# Interface edits in a minibinder against an Immunity protein 63 domain

A lone histidine stands among the tyrosines and aliphatic side chains of a largely helical site, with acidic residues at its margins. The site belongs to the target, an Immunity protein 63 domain-containing protein from Enterobacteriaceae, whose sequence here may represent a single domain. All structures and binding effects described below are inferred by computation, and none has been measured.

Target sequence: MLTNINDLQKQVDMLVAKIDFPAQSIILHTSPVGDGTPYISFENGKYNYICSERGYEFSRKVTSSIDELLYWIIYDFVHAVAVDYETL

Starting binder, 76 residues: MSKAEKIKARLEKLLERLWREDPSPAEAEDIVDNFIDRAIAESGLSKSASTKAKIELLLMFLKYLPRKHRAKLARQ

Backbone model:
């Protein structure tokens, strides 16, 4: 089980490298960004995937599974890619 | 072929069709997402195997997005 952000960032970088995306294509945050961008905390043996805007938390997903956390991270990136392509 | 390999083969065929039909990437994402959810739900895979399969299927979708779009995102 991963317990720090650096190991998680390495796993995400390895996933995107499989499809020829460079390292740091997905940047993980450990503190609120404030614009809805998710951040990650590890508390009480569980990962929290938290969205907040201007100090207000409006979404929190919790799991003990690193694979489930990775799924949420990748899913959000894929959605952002699809939306961004629409605006080109 | 294993269940996961059969699902991947079906997704590859879907992506080839989507490439030819050229829907918007958002429309393609919706189609692919619905395919993944249905295929995994019908598969009988364990929760852990299902989660890992979903990640791989999403990565296959990203791989097939137009090269121009992928190059733009890589610079961000």
């Amino acid at each position: 089980m991963l317990t720090n952000i650096n190991d998680l960032q390495k796993q995400v970088d390895m996933l995107v490298a499989k499809i020829d995306f460079p390292a740091q294509s997905i940047i993980l945050h450990t503190s609120p960004v404030g614009d809805g961008t998710p951040y990650i905390s590890f508390e009480n043996g569980k990962y929290n995937y938290i969205c907040s805007e201007r100090g207000y938390e409006f979404s929190r997903k919790v799991t003990s599974s690193i694979d489930e956390l990775l799924y949420w991270i990748i899913y959000d990136f894929v959605h952002a890619v699809a939306v961004d392509y629409e605006t080109l | 072929m294993s269940k996961a390999e059969k699902i991947k083969a079906r997704l590859e065929k879907l992506l080839e069709r989507l490439w030819r039909e050229d829907p918007s990437p958002a429309e393609a994402e919706d189609i692919v997402d619905n395919f993944i959810d249905r295929a995994i739900a019908e598969s009988g895979l364990s929760k852990s195997a299902s989660t890992k399969a979903k990640i791989e299927l999403l990565l296959m979708f990203l791989k097939y997005l137009p090269r121009k779009h992928r190059a733009k995102l890589a610079r961000q």

In the starting model, binder helix 3 lays Ile55, Leu58, Leu59, Phe61, Leu62 and Leu65 along the target's hydrophobic surface, while helix 2 meets it around target Ala82. Each mutant is made from the best design so far, called the incumbent, and is compared with it. Edits always refer to the binder.

1. Leu58Lys + Phe61Tyr + Pro66Trp is predicted to be deleterious. Leu58 lies against target Tyr71, Ile74, Tyr75 and Val78, of which lysine keeps only Tyr71, and Tyr61 gives up the phenylalanine's contact with target Val78. The binder shifts, with Trp66 reaching the target loop from Asp20 to Pro22 and hydrogen bonding to its backbone. These gains probably fail to repay the loss of central hydrophobic packing.

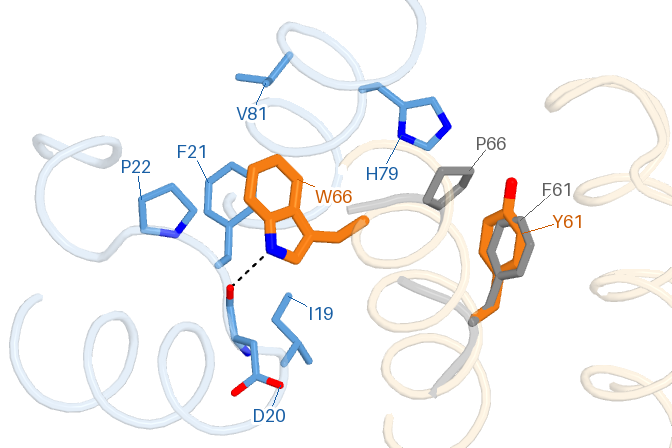
Pro66Trp and Phe61Tyr near target Asp20, Phe21, Pro22 and Val81, with the old binder overlaid on the new pose; old side chains are gray, new ones orange and target residues blue. The close-ups each come from a single predicted structure, whose polar contacts are dashed; only those that persist from model to model count as bonds in the text.

2. Leu59Ile + Phe61Met is expected to hurt severely. In the incumbent, Leu59 rests on target Leu15 and Ile19, and Phe61 covers target Val78. The mutant cannot be placed reliably on the target, so its contacts are unknown. A β-branched residue in the helix and a flexible chain in place of a ring could each disturb the fit.

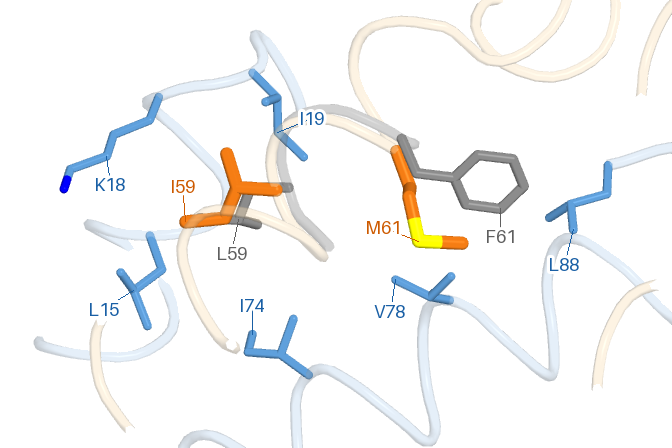
Leu59Ile and Phe61Met with target Leu15, Ile19, Ile74 and Val78.

3. A strongly deleterious effect is predicted for Lys54Glu + Leu62Phe + Lys72Leu. Lys54 normally leans on target Tyr71, Leu62 sits among target Ile19, Phe77, Val78 and Val81, and Lys72 only grazes the target. No dependable arrangement emerges for the mutant. Crowding by the larger ring at position 62 is plausible, but cannot be separated from the charge changes.

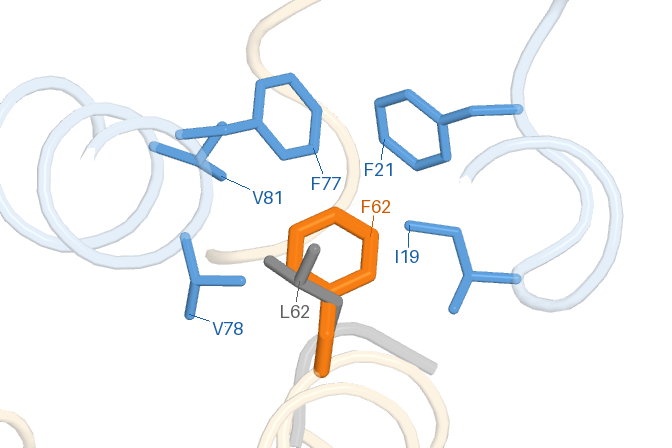
Leu62Phe among target Ile19, Phe21, Phe77, Val78 and Val81.

4. Pro25Ala + Thr51Asp is expected to help greatly, and the mutant becomes the incumbent. Ala25 stays on target Ala82 and trades target Tyr85 for Glu86, making a backbone hydrogen bond that may use the amide hydrogen proline lacks. Asp51 keeps the threonine's contact with target Asp67 and adds target Glu68, despite their like charges. A new salt bridge from binder Lys47 to that glutamate may offset the repulsion. Neither edit can be credited alone.

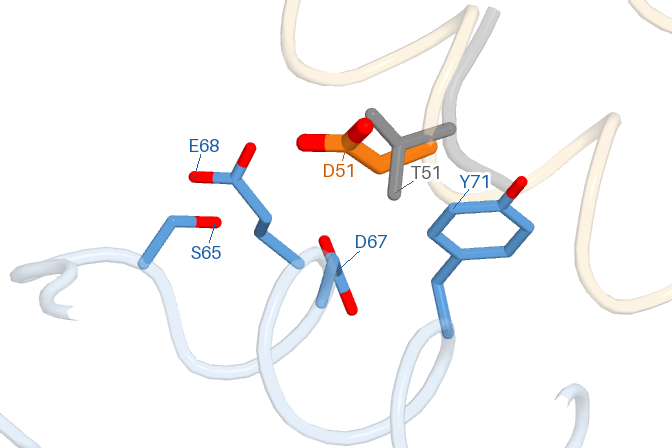
Thr51Asp beside target Ser65, Asp67, Glu68 and Tyr71.

5. Lys54Val + Leu62Tyr + Pro66Met is predicted to be highly deleterious. Val54 still touches target Tyr71, and Tyr62 has the same neighbors as the leucine. Met66 retains target Phe21 but loses Tyr85, and binder Lys63 leaves target Ile19. These modest differences hardly explain so large an effect, although a bulky ring with a hydroxyl may suit the nonpolar pocket around position 62 poorly.

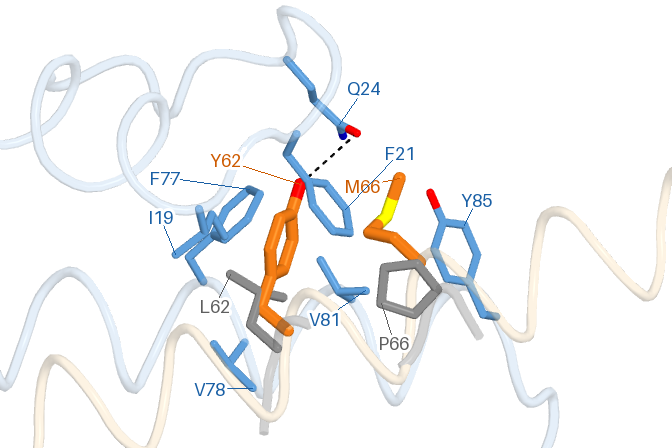
Leu62Tyr and Pro66Met with target Ile19, Phe21, Phe77, Val81 and Tyr85.

6. The single edit Lys63Ala is predicted to be beneficial and is carried forward. Alanine touches target Ile19 just as lysine does, while binder Ala25 loses its packing against target Glu86, so no new contact accounts for the gain. Removing a flexible, charged chain from beside a hydrophobic residue may be favorable, as may alanine's preference for helices.

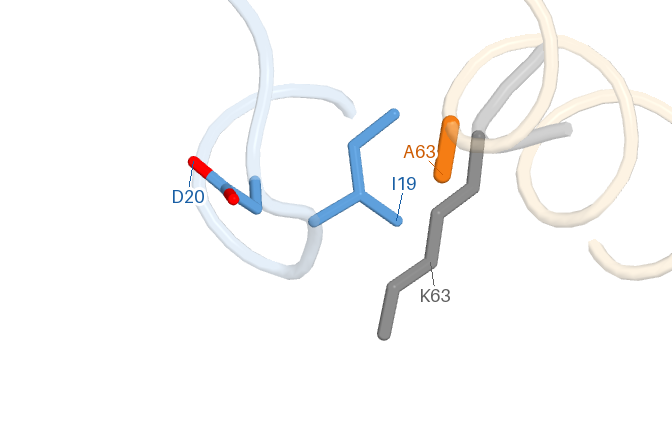
Lys63Ala next to target Ile19 and Asp20.

7. Ala26Leu is expected to hurt badly. The backbone hydrogen bonds from binder residues 25 and 26 to target Glu86 disappear, and the leucine scarcely reaches that residue. Binder Glu29 leaves target Ala82, while binder Val32 and Ile36 settle on target Tyr75. In this sequence, helix 2 apparently accommodates the larger side chain at the cost of its hold on the target glutamate.

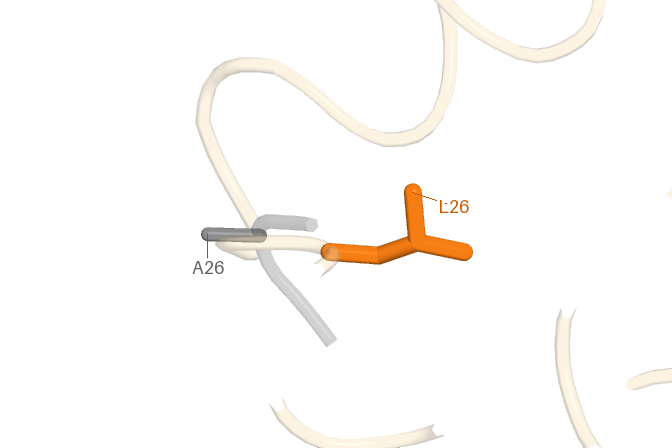
Ala26Leu, with the old binder superimposed on the new pose.

8. For Leu65Pro, the predicted effect is deleterious. Leu65 spans target Val81, Ala82 and Tyr85, whereas proline makes no lasting contact. The binder moves, losing the hydrogen bonds from Ala26 to target Glu86 and from Glu29 to target His79. Besides removing a hydrophobic anchor, a proline directly before binder Pro66 probably distorts helix 3.

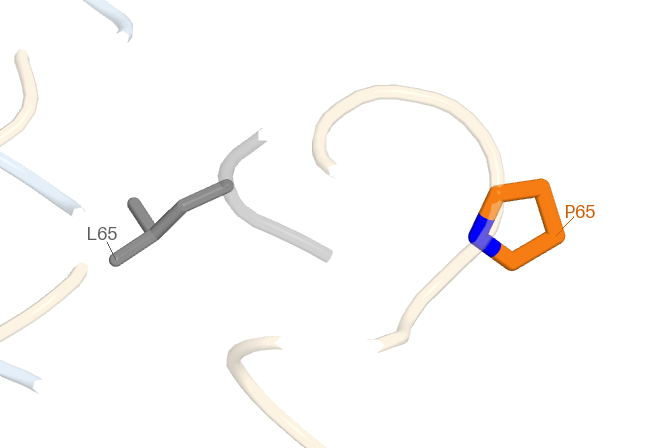
Leu65Pro, with the old binder aligned to the new pose.

9. Glu29Leu is expected to hurt. The glutamate hydrogen bonds to target His79 and lies against target Ala82, while leucine offers only packing, on target Tyr75, Val78 and His79. Hydrogen bonds from binder Asp33 to target Tyr75 and from binder Ser48 to target Asp67 also go. The added nonpolar contact seems a poor exchange for these polar interactions.

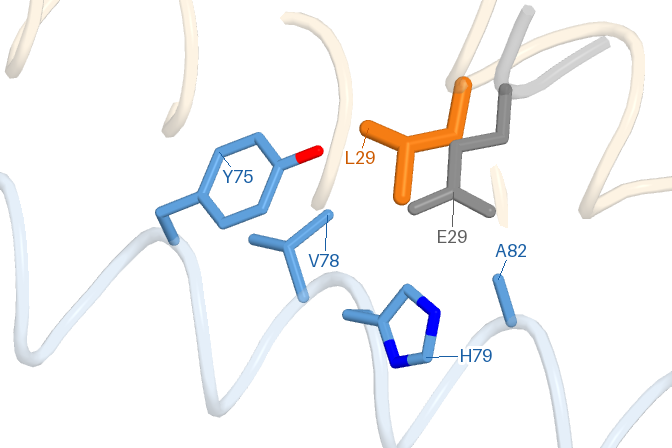
Glu29Leu with target Tyr75, Val78, His79 and Ala82.

10. Glu29Gln is predicted to be deleterious. Glutamine remains against target His79 but loses the hydrogen bond to it, along with the contact to target Ala82. Because the two side chains are nearly the same size, the result suggests that the carboxylate itself is useful beside the histidine.

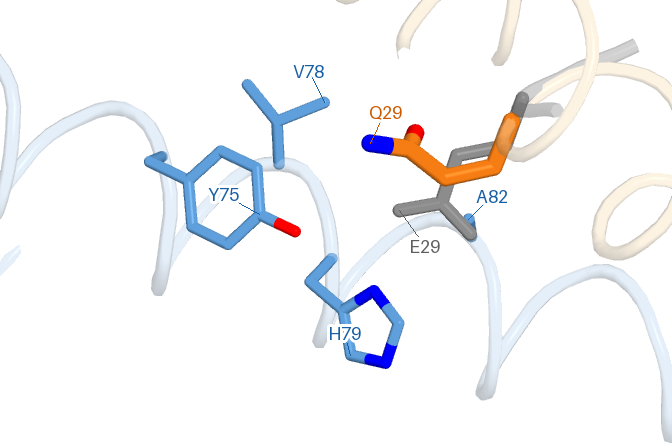
Glu29Gln beside target Tyr75, Val78, His79 and Ala82.

11. Glu29Tyr + Asp51Asn is predicted to be neutral, and the incumbent stays. Tyr29 hydrogen bonds to target Tyr75 instead of His79 and covers target Val78, His79 and Ala82. Asn51 keeps the aspartate's neighbors without the like charge near target Glu68. These features may balance the loss of hydrogen bonds to target His79, Glu86 and Asp67.

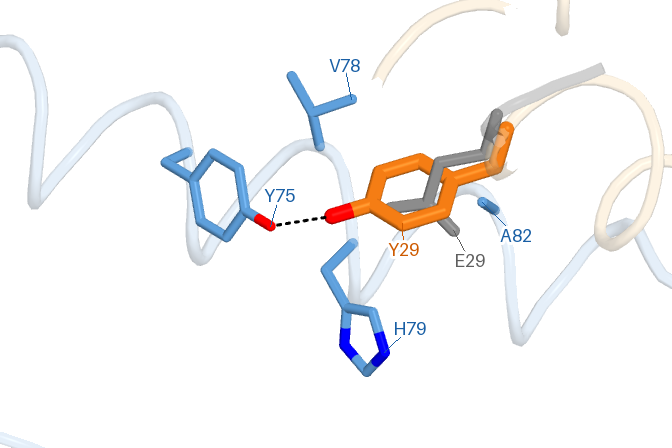
Glu29Tyr near target Tyr75, Val78, His79 and Ala82.

12. Together, Leu58Phe + Leu65Phe are expected to hurt. Phe58 stays on target Tyr71 and Tyr75 but exchanges target Ile74 for Val78, and Phe65 meets the same residues as the leucine. Binder Ala26 and Ser48 lose their hydrogen bonds to target Glu86 and Asp67, respectively. The larger rings may prevent the binder from seating as closely.

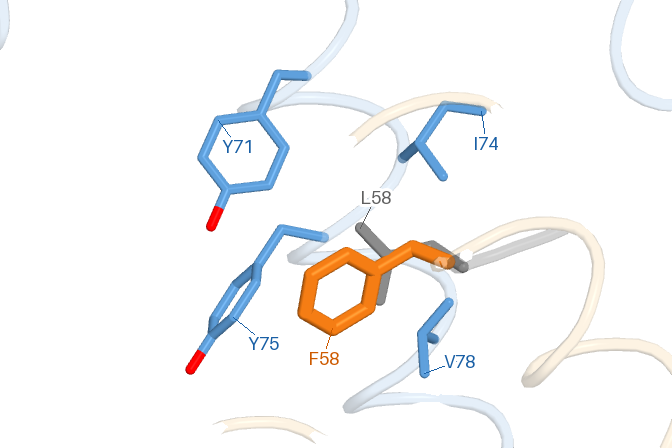
Leu58Phe among target Tyr71, Ile74, Tyr75 and Val78.

13. Ala25Pro + Ala26Leu + Asp33Asn is predicted to be beneficial, giving a new incumbent. The restored Pro25 gives up alanine's backbone hydrogen bond but rests on target Ala82, Tyr85 and Glu86. Leu26 keeps its own backbone bond to target Glu86 and adds packing against target Ala82 and Val83, while binder Ser24 gains a hydrogen bond to the same glutamate. Asn33 loses the aspartate's bond to target Tyr75. Since Ala26Leu alone is strongly unfavorable in mutant 7, one or both accompanying edits presumably let helix 2 seat the leucine.

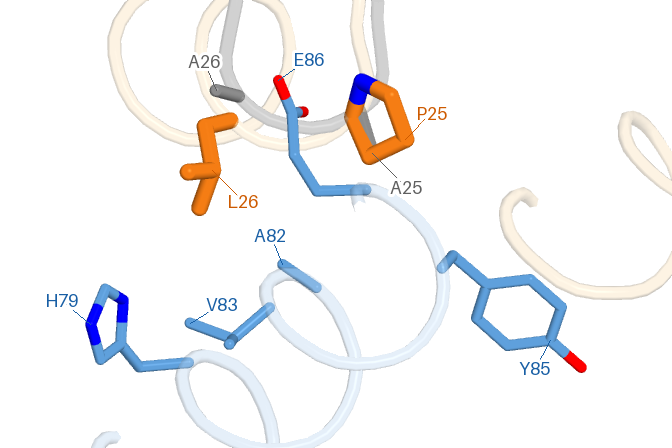
Ala25Pro and Ala26Leu with target Ala82, Val83, Tyr85 and Glu86.

14. Ser48Lys + Leu58Ile + Ala63Trp is expected to make little difference and is not retained. Lys48 loses the serine's hydrogen bond to target Asp67, and Ile58 keeps target Tyr71, Ile74 and Val78 while releasing Tyr75. Trp63, like alanine, touches target Ile19. Tolerance of so large a residue suggests that the gain in mutant 6 owes more to removing lysine than to small size.

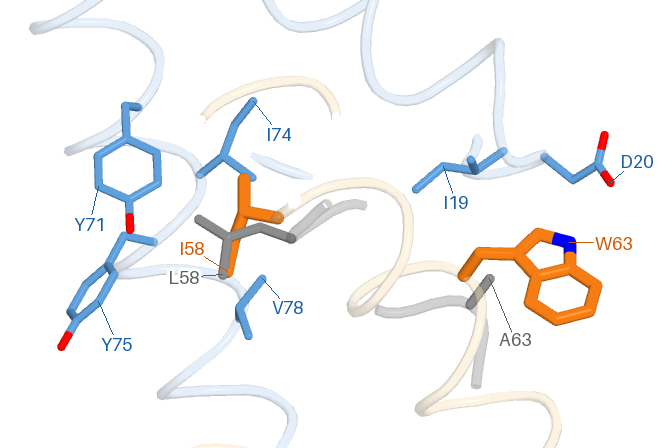
Leu58Ile and Ala63Trp with target Ile19, Tyr71, Ile74, Tyr75 and Val78.

15. The prediction for Glu29Asn + Ser48Glu + Lys52Arg is neutral, leaving the incumbent in place. Asn29 touches target Ala82 but no longer reaches His79, and Glu48 forfeits the hydrogen bond to target Asp67. Arg52 forms a salt bridge with that aspartate, which the incumbent's lysine merely touches, and this may compensate.

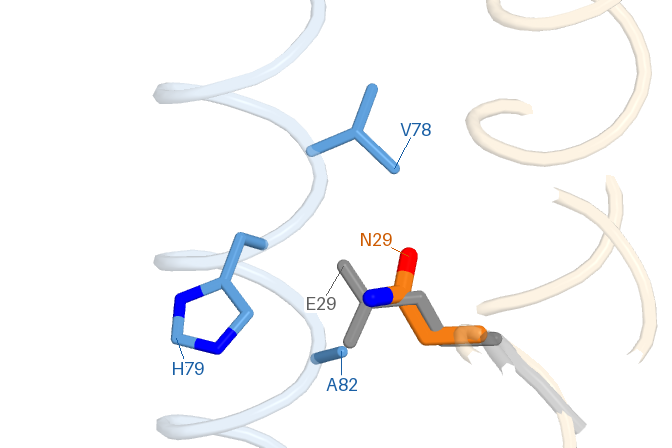
Glu29Asn near target Val78, His79 and Ala82.

16. Leu26Phe + Lys52Met + Lys54Leu is predicted to be severely deleterious. The edits replace the leucine lying on target Ala82, Val83 and Glu86, and the lysines against target Asp67 and Tyr71. The modelled complex is too uncertain to supply new contacts. Excess bulk at position 26 and loss of positive charge near an acidic patch are both possible causes.

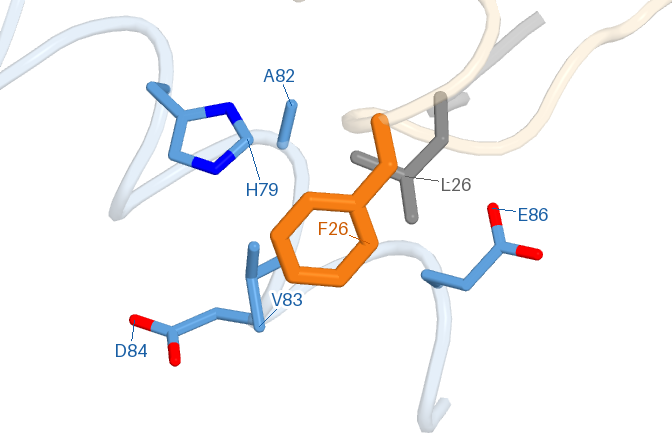
Leu26Phe near target Ala82, Val83 and Glu86, with the mutant overlaid on the incumbent's pose.

The best design overall is mutant 13, which differs from the start by Ala26Leu + Asp33Asn + Thr51Asp + Lys63Ala. It is predicted to be far better than the starting binder, and its interface is modelled with confidence.

Final binder: MSKAEKIKARLEKLLERLWREDPSPLEAEDIVNNFIDRAIAESGLSKSASDKAKIELLLMFLAYLPRKHRAKLARQ

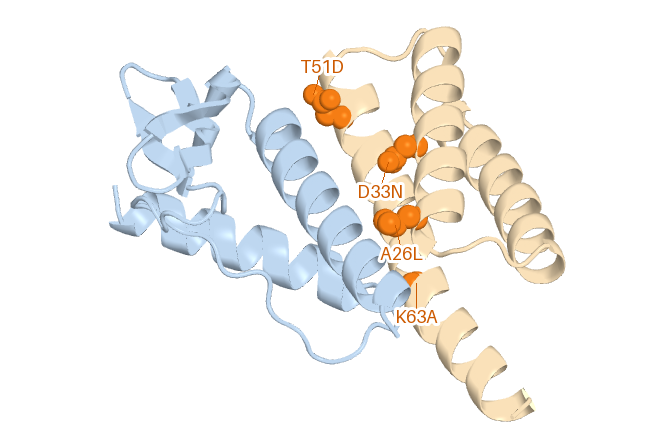
The final complex, with the target pale blue, the binder pale orange and side chains that differ from the start as orange spheres.

Against this target, the predictions favor a mostly aliphatic face on binder helix 3. Ile55 and Leu59 cover target Leu15, Leu58 meets target Tyr71 and Ile74, Leu62 fills the pocket between target Ile19 and Val81, and Leu65 reaches target Ala82 and Tyr85. Binder Phe61 and Pro66 complete this surface. Isoleucine appears tolerable at position 58, and position 63 favors an uncharged residue over lysine.

Around this core, the models favor polar partners for the target's polar residues. Binder Ser24 and the backbone of residue 26 hold target Glu86, with leucine at 26 favored only in the company of Pro25 and Asn33. Glutamate at 29 suits target His79, although tyrosine and asparagine are tolerated alongside other edits. Binder Lys47, Ser48, Asp51 and Lys52 meet the acidic patch at target Asp67 and Glu68.

The clearest things to avoid, judging from single edits, are proline at binder position 65, leucine or glutamine at 29, and leucine at 26 with Ala25 and Asp33. The predictions also disfavor aromatic rings at 58, 62 and 65, lysine at 58, and the tested replacements of Lys54, Leu59, Phe61 and Pro66, though that evidence comes entirely from combined edits.